Binder design against LptA

The target is the lipopolysaccharide export system protein LptA from Cellvibrionaceae.

Target sequence: MNLNKLAAFATLALTLAGFSPALFALASDKSQPIYISSDRAERNEKLGVTTYTGSVEMNQGTLQIHADKVVIHSINNEITRIIATGSPAEYQQKPATDKQLVIARGNKIEYLLDTEKLHLTGNASLRQGDGTMLTGKLINYDTKESVVRAEGNTNSSAPERIHMVIPPKAKAEPQNNSSSSSSNPSQ

Starting binder sequence: MSIYFPAPFRDGGDGIYFFAERRDRDGDVTSYRVASVIFPRPYSPEEQREIVRRFRERLAEEAEREQ

Co-folded model of the target and the binder:
């Protein structure tokens, strides 16, 4: 038995274990592969449009979309727009450790990748990890700046209002919430 | 339920597309799923193959748990 074979096996195993951290340290959701599954798909390569239908599940890093239909638009082989429709379509993302989880729902959700803006229409709602929640006819969310704008229906014979819930900040009013001390023994 | 992955039906410029067939115990196809991996920026061919391999494994594991 050659000692060279035994040394080569041990060296190879050690080298493989030490070298894989670079992938996740610098990646954002935008740069991650997009994984999609659906019942049906149609691609028009000339127009750069791909349509997925039937129980569509889409993931890109922390971004998750669930919808009845997803349409992906590309220009010059770069994705520019993702349109999700459903009853409701659902979007979820936590793009960075210093950003809140965002959960959005609507009959239609449009995500513009180059501007990182989200447009929700039709029974729209948006909830953030601090408990902030908005509902309305139309919600626009800038995921980069974390800015939300909601509009009611002003052009309809049945106008809809905006509803917003903003929970109190624990730092501004700690409350000494008695549920925190009473919840310890009830577990 | 079992999932069968035929050869990819298209290897597009911005992604790799493949079929997944769900089959009953008699081997008859009961439904289809389309699975896609889209690359929003250039990846090497080797990176693309590894990404697709991992996705196929994930789908197969889910199918095994559902039986």
């Amino acid at each position: 038995m050659n000692l060279n074979k035994l040394a080569a096996f041990a060296t190879l195993a050690l080298t493989l274990a030490g070298f894989s951290p670079a992938l996740f340290a610098l990646a954002s959701d935008k740069s991650q592969p997009i994984y999609i599954s659906s019942d049906r798909a149609e691609r028009n390569e000339k127009l750069g449009v791909t349509t997925y239908t039937g129980s569509v599940e889409m993931n890109q890093g922390t971004l998750q979309i669930h919808a009845d239909k997803v349409v992906i638009h590309s220009i010059n082989n770069e994705i520019t727009r993702i349109i999700a429709t459903g009853s409701p379509a659902e979007y979820q993302q936590k793009p960075a450790t210093d950003k809140q989880l965002v959960i959005a729902r609507g009959n239609k959700i449009e995500y513009l990748l180059d501007t990182e803006k989200l447009h929700l229409t039709g029974n729209a709602s948006l909830r953030q990890g601090d408990g902030t929640m908005l509902t309305g006819k139309l919600i626009n969310y800038d995921t980069k700046e974390s800015v939300v704008r909601a509009e009611g229906n002003t052009n309809s014979s049945a106008p809809e209002r905006i509803h917003m819930v903003i929970p109190p900040k624990a730092k501004a009013e700690p409350q000494n919430n008695s549920s925190s001390s009473s919840s310890n023994p009830s577990q | 339920m079992s999932i069968y992955f035929p050869a990819p039906f298209r290897d597009g410029g911005d992604g790799i597309y493949f079929f997944a067939e769900r089959r009953d115990r008699d081997g008859d196809v009961t439904s289809y799923r389309v699975a896609s991996v889209i690359f929003p920026r250039p990846y090497s061919p080797e990176e693309q193959r590894e990404i697709v391999r991992r996705f196929r494994e994930r789908l197969a594991e889910e199918a095994e748990r559902e039986q």

All structures and binding effects described here are computed, and none is measured.

Variant 1. The binder edits are arginine 10 to methionine and arginine 33 to proline. Arg10 forms a salt bridge with target Glu45. Arg33 forms one with target Asp39 and hydrogen bonds to the backbone at Ser37, Ser38, Gly54 and Ser55. The predicted effect on binding is strongly detrimental. No reliable complex emerges, so the start remains the working design. Both salt bridges become impossible, and proline probably distorts the binder's fourth strand.

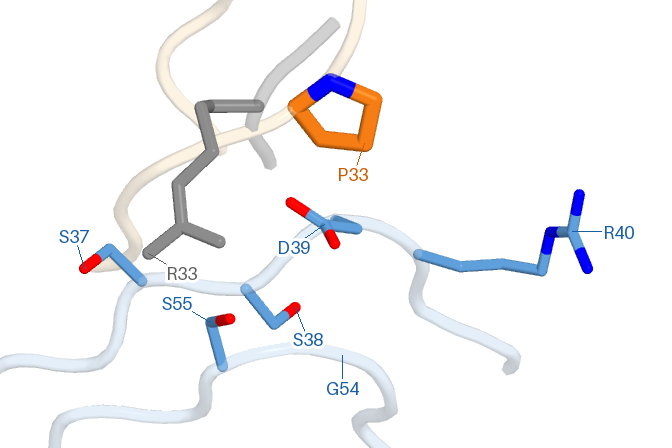
Arginine 33 to proline, overlaid on the earlier pose near target Ser37, Asp39 and Gly54, with the old side chain gray, the new one orange and target residues blue. Throughout, dashed lines are the polar contacts of just the one model drawn; the description keeps to bonds found in a majority of the models.

Variant 2. Three edits fall on the binder's fourth strand: arginine 33 to asparagine, valine 37 to leucine and isoleucine 38 to threonine. Arg33 holds its polar network, Val37 rests on target Tyr35, and Ile38 pairs backbones with target Ile34 while touching Ile79. The computed verdict is a large loss, and the working design stands. The binder finds no dependable placement. Shorter reach at 33 and a less hydrophobic side chain at 38 may both contribute.

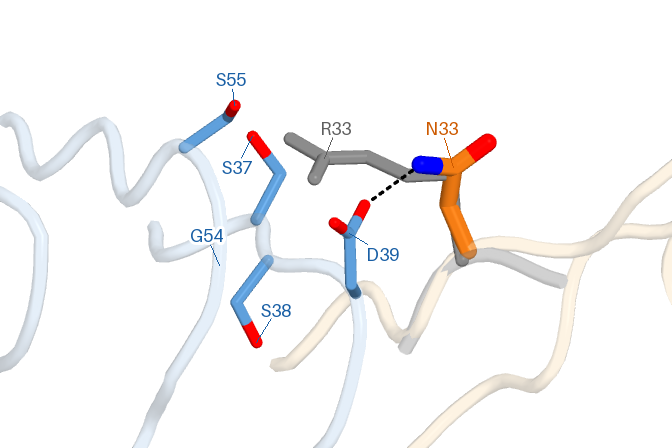
Arginine 33 to asparagine, with target Ser37, Ser38, Asp39, Gly54 and Ser55.

Variant 3. The edits are proline 40 to leucine, tyrosine 43 to histidine and isoleucine 51 to valine. Loop residue Pro40 lies against target Ser31 and Gln32. Tyr43 hydrogen bonds to the target's Ser31 backbone and covers Pro33, while Ile51, in the binder's helix, touches target Pro33 and Tyr35. If these edits go ahead, the working design is expected to be the far better binder, so they are dropped. The pose is unresolved. Smaller residues at 43 and 51 may leave Pro33 poorly covered.

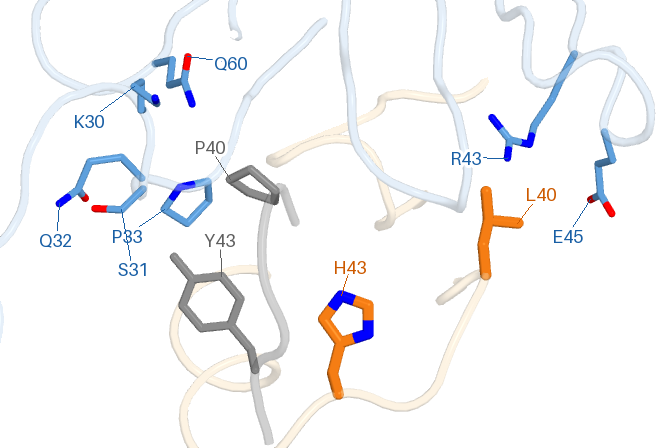
Proline 40 to leucine and tyrosine 43 to histidine, overlaid on the earlier pose near target Ser31, Gln32 and Pro33.

Variant 4. The single edit is tyrosine 17 to histidine, on the binder's third strand. Tyr17 lies against target Arg43 and hydrogen bonds to it. For predicted binding, the edit is strongly beneficial, and this becomes the working design. His17 only grazes target Arg43 and Tyr52, but binder Asp11 now presses against Arg43 and forms a salt bridge, despite the like charge of target Glu45 nearby. The compact ring may leave room for this charge pair to form.

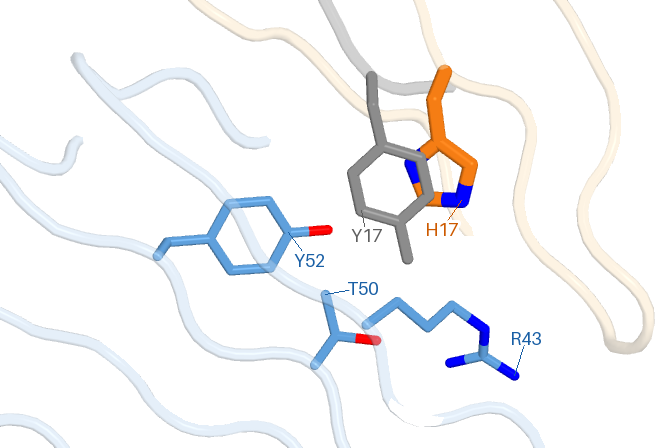
Tyrosine 17 to histidine, with target Arg43, Thr50 and Tyr52.

Variant 5. The edits are tyrosine 43 to phenylalanine and arginine 54 to phenylalanine. Tyr43 touches target Pro33 and bonds to the Ser31 backbone; Arg54, in the helix, has no lasting target partner. With these edits, the binder is predicted to bind much less tightly, and neither is kept. Phe43 still covers Pro33 but lacks the hydrogen-bonding hydroxyl, and Phe54 meets target Leu16. Binder Arg33 loses its bond to the target's Ser37 backbone, and binder Phe55 leaves target Ile36. The cost may be spread across these small disturbances.

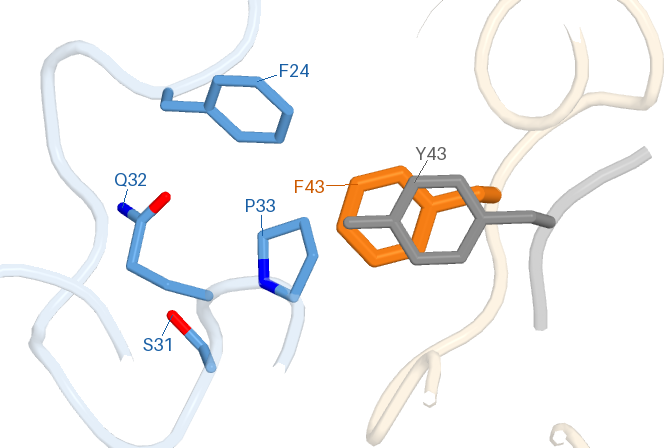
Tyrosine 43 to phenylalanine, with target Ser31, Gln32 and Pro33.

Variant 6. The edits are arginine 33 to glutamate and isoleucine 51 to tyrosine. Arg33 pairs with target Asp39 and bonds to the neighboring backbone; Ile51 spans target Pro33 and Tyr35. The modelled interaction loses strength against the working design, which stays. Glu33 hardly reaches the target, and Tyr51 retains only Pro33. Binder Arg10 and Asp14 regain salt bridges with target Glu45 and Arg43, respectively, while Asp11 loses its own. An acid facing Asp39 is a likely liability.

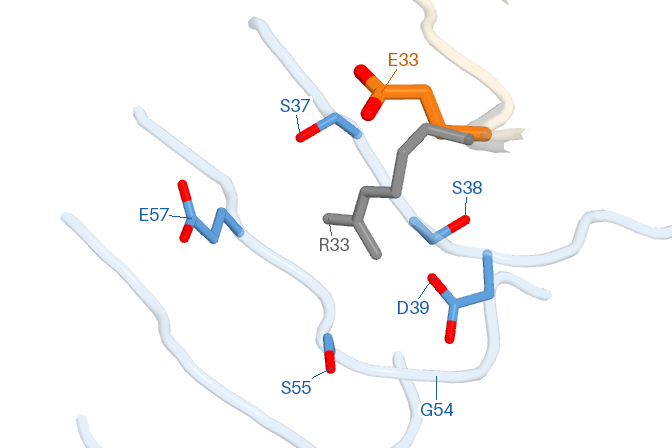
Arginine 33 to glutamate, with target Ser37, Ser38, Asp39 and Glu57.

Variant 7. The edits are glycine 15 to phenylalanine, tyrosine 32 to arginine and proline 40 to leucine. Gly15 has no stable target contact, Tyr32 skims target Ser38 and Asp39, and Pro40 sits on target Ser31 and Gln32. The computed effect on binding is favorable, and all three enter the working design. Phe15 settles against target Arg43, Thr50 and Ile79, Leu40 reaches target Ile34, and Arg32 only brushes Asp39. Added nonpolar contact plausibly outweighs the loss of binder Arg41 and Tyr43 contacts with target Ser31, though no edit can be credited alone.

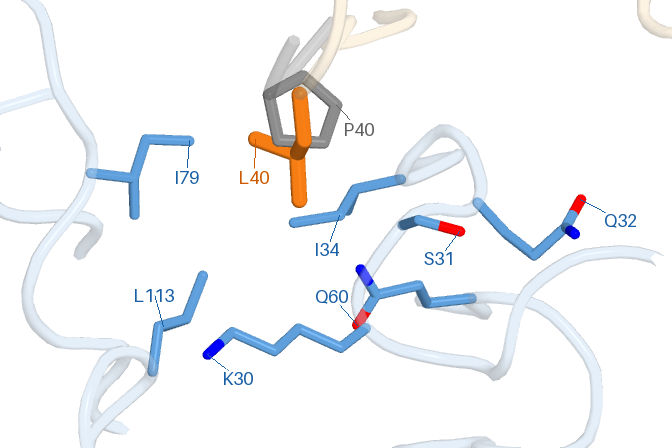
Proline 40 to leucine, with target Ser31, Gln32, Ile34 and Ile79.

Variant 8. The edits are arginine 33 to asparagine, serine 36 to isoleucine and phenylalanine 39 to isoleucine. Arg33 holds the site around target Asp39. Ser36 pairs backbones with target Ile36 and hydrogen bonds to Tyr52, while Phe39 has no regular target partner. The predicted verdict is strongly detrimental, so the working design is unchanged. No trustworthy pose results. Asparagine cannot make the salt bridge, and a branched side chain without a hydroxyl probably fits poorly against Tyr52.

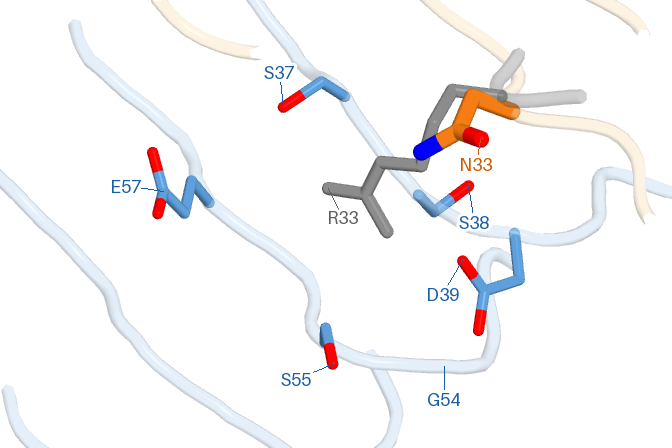
Arginine 33 to asparagine, with target Ser37, Asp39, Gly54 and Ser55.

Variant 9. The edits are histidine 17 to glutamine and arginine 54 to phenylalanine. His17 lightly touches target Tyr52, and Arg54 has no consistent contact. If this pair goes ahead, the working design is predicted to remain the better binder, so it is retained. The binder shifts, with Gln17 grazing target Ala41 and Phe54 unengaged. Binder Asp11, Phe15 and Val37 lose packing against target Arg43, Thr50 and Tyr35, respectively. New contacts from binder Ala35 and Tyr43 apparently do not compensate.

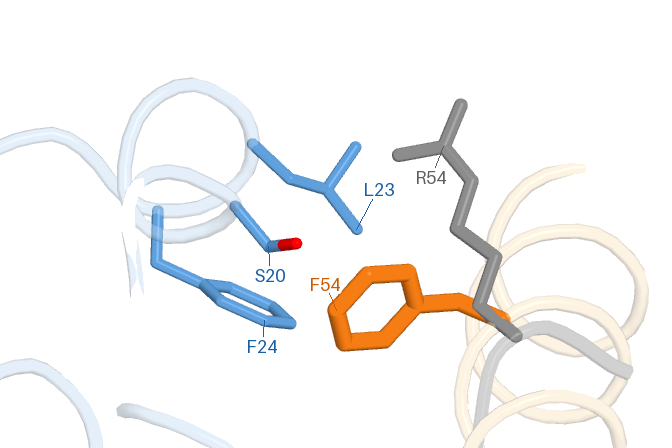
Arginine 54 to phenylalanine, with the old binder overlaid on the new pose near target Ser20, Leu23 and Phe24.

Variant 10. The edit is histidine 17 to glutamine alone, replacing the light contact with target Tyr52. For modelled binding, it is detrimental and is not adopted. Gln17 again grazes target Ala41 and the pose moves, loosening binder Asp11, Phe15 and Ile38 from target Arg43, Thr50 and Ile34. This edit could therefore account for the loss in variant 9. Being smaller than tyrosine seems insufficient here; histidine's ring may help position its neighbors.

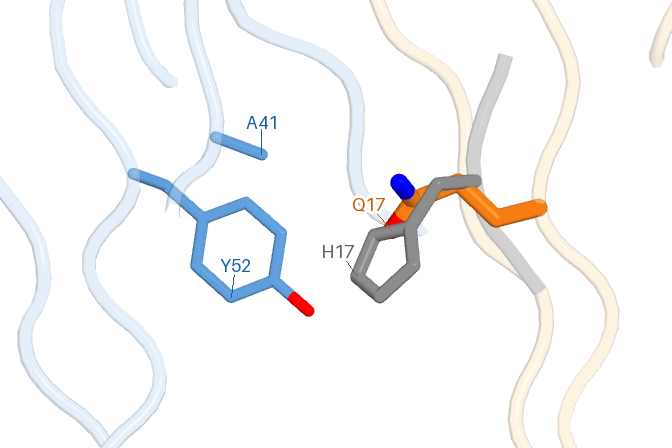
Histidine 17 to glutamine, with target Ala41 and Tyr52.

Variant 11. The edits are phenylalanine 15 to glutamine and arginine 33 to glutamate. Phe15 covers target Arg43, Thr50 and Ile79, and Arg33 pairs with target Asp39. With these edits, the binder is computed to bind less tightly, and the working design stays. Both new residues make only marginal contact, and binder Ile38 and Phe55 lose packing against target Ile34 and Ile36. Removing the aromatic surface and reversing the charge probably both cost something.

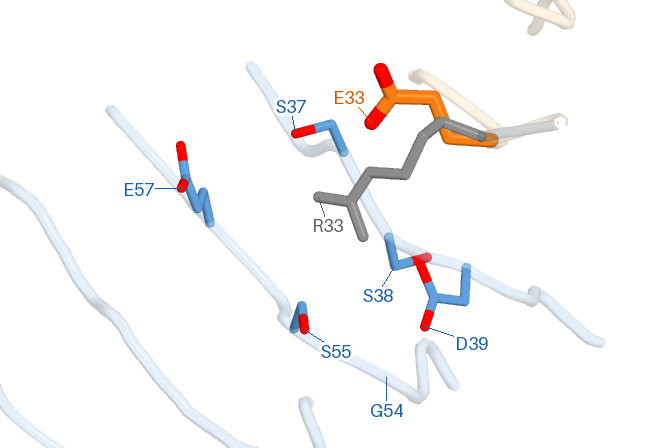
Arginine 33 to glutamate, with target Ser37, Ser38, Asp39 and Ser55.

Variant 12. The edits are arginine 33 to asparagine, valine 37 to isoleucine and leucine 40 to isoleucine. The old residues contact the target's Asp39 site, Tyr35 and Ile34, respectively. The predicted interaction loses much of the working design's strength, and the edits are discarded. In a shifted pose, the isoleucines keep their predecessors' partners and the binder's loop gains contacts with target Ser31. Asn33 scarcely reaches Ser38 and Asp39, making the missing arginine network the likeliest cause.

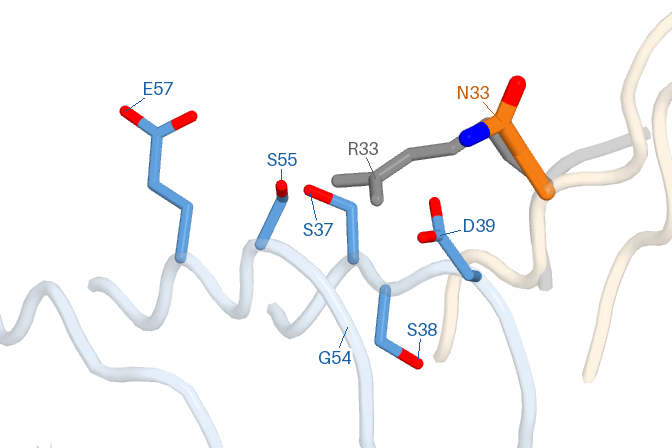
Arginine 33 to asparagine, with target Ser38, Asp39, Gly54 and Ser55.

Variant 13. The edits are aspartate 14 to asparagine and phenylalanine 15 to tyrosine. Loop residue Asp14 just brushes target Asn77, while Phe15 lies against target Arg43, Thr50 and Ile79. The predicted effect on binding is favorable, giving a new working design. Asn14 remains peripheral. Tyr15 gives up Thr50 and Ile79 but stays against Arg43 and adds a hydrogen bond to it. That bond is a plausible source of the gain, although removing the charge at 14 may also matter.

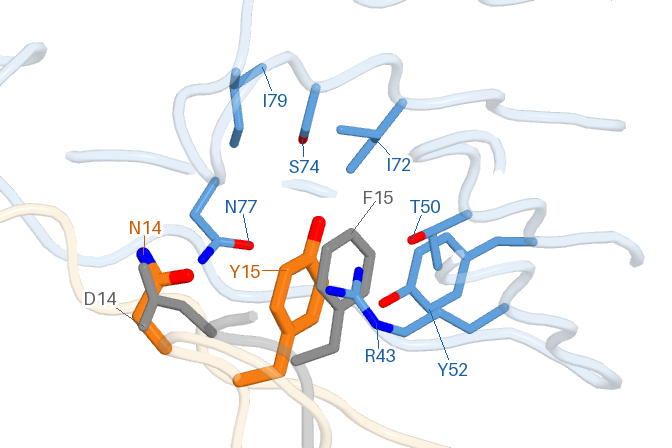
Phenylalanine 15 to tyrosine and aspartate 14 to asparagine, with target Arg43, Thr50, Asn77 and Ile79.

Variant 14. The edits are arginine 41 to asparagine, phenylalanine 55 to leucine and leucine 59 to phenylalanine. Arg41 grazes target Ser31. In the helix, Phe55 covers target Tyr35 and Ile36, and Leu59 grazes Ser37. The computed verdict is a large loss, so the working design holds. Asn41 bonds to the Ser31 backbone and Phe59 meets Ser37, but Leu55 keeps only Tyr35, from which binder Val37 and Ile51 withdraw. Thinner hydrophobic packing around Tyr35 probably outweighs the additions.

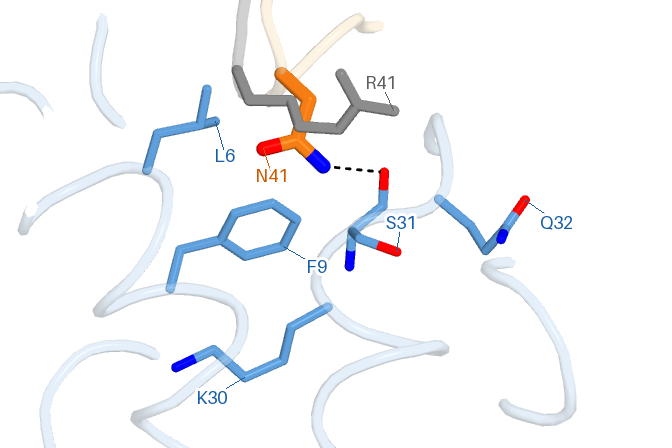
Arginine 41 to asparagine, with target Lys30, Ser31 and Gln32.

Variant 15. The edits are histidine 17 to leucine and serine 36 to tryptophan. His17 skims target Tyr52, while Ser36 hydrogen bonds to that residue and pairs backbones with target Ile36. If these edits go ahead, the working design is expected to bind far better, so it is kept. The complex cannot be placed reliably. Tryptophan likely overfills the space beside Tyr52, and losing histidine may add to the damage.

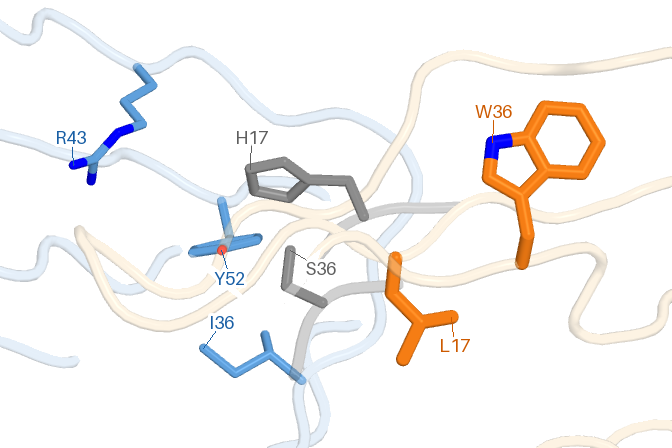
Serine 36 to tryptophan and histidine 17 to leucine, overlaid on the earlier pose near target Ile36, Arg43 and Tyr52.

Variant 16. The single edit is serine 36 to proline, at the strand position that bonds to the target's Ile36 backbone and Tyr52. For predicted binding, it is strongly detrimental and is not kept. No convincing pose forms. Proline has neither a backbone NH nor a hydroxyl, so it probably breaks both the strand pairing and the Tyr52 bond.

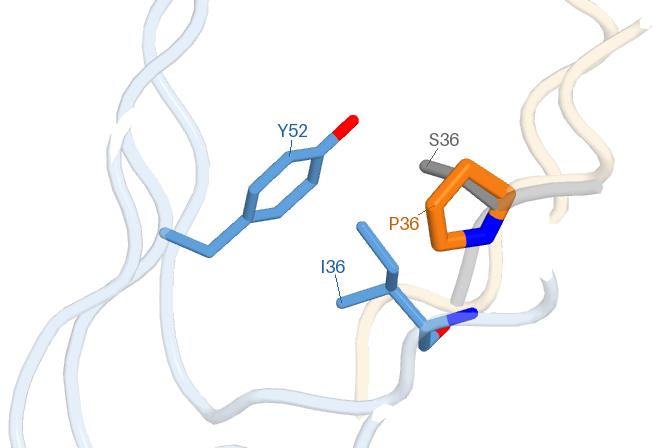
Serine 36 to proline, with target Ile36 and Tyr52.

The best design overall is variant 13, predicted to bind far better than the start, with a confidently modelled interface. It carries the new residues Asn14, Tyr15, His17, Arg32 and Leu40.

Final binder sequence: MSIYFPAPFRDGGNYIHFFAERRDRDGDVTSRRVASVIFLRPYSPEEQREIVRRFRERLAEEAEREQ

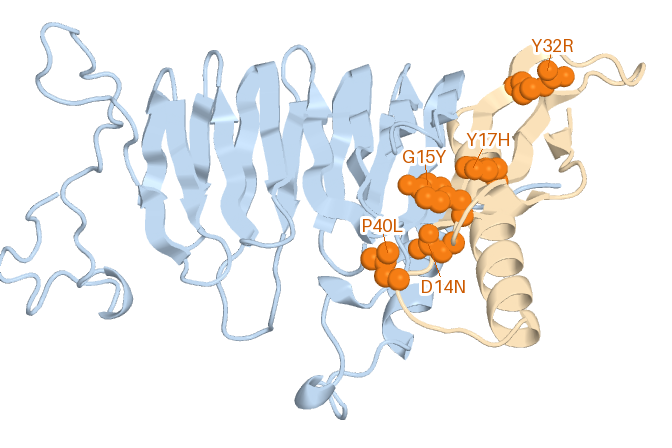
The final complex, with the target pale blue, the binder pale orange and side chains that differ from the start as orange spheres.

The predictions favor a binder that extends the target's sheet, with binder Val34, Ser36 and Ile38 pairing backbones with target Ser38, Ile36 and Ile34. Position 36 appears to need a small hydroxyl-bearing residue for target Tyr52. Position 33 favors arginine, whose length and charge serve both target Asp39 and the surrounding backbone.

Hydrophobic side chains suit the target stretch from Pro33 to Ile36, supplied by binder Val37, Ile38, Leu40, Tyr43, Ile51 and Phe55. Target Arg43 is best served by an acid at binder position 11 and a hydrogen-bonding aromatic at 15, with histidine nearby at 17.

The predictions argue against proline in the pairing strand, bulk at 36, glutamine at 17, acidic or short residues at 33, and thinner packing over target Pro33 and Tyr35. Most of these preferences are inferred from combined edits; only histidine and glutamine at 17 and proline at 36 are tested alone.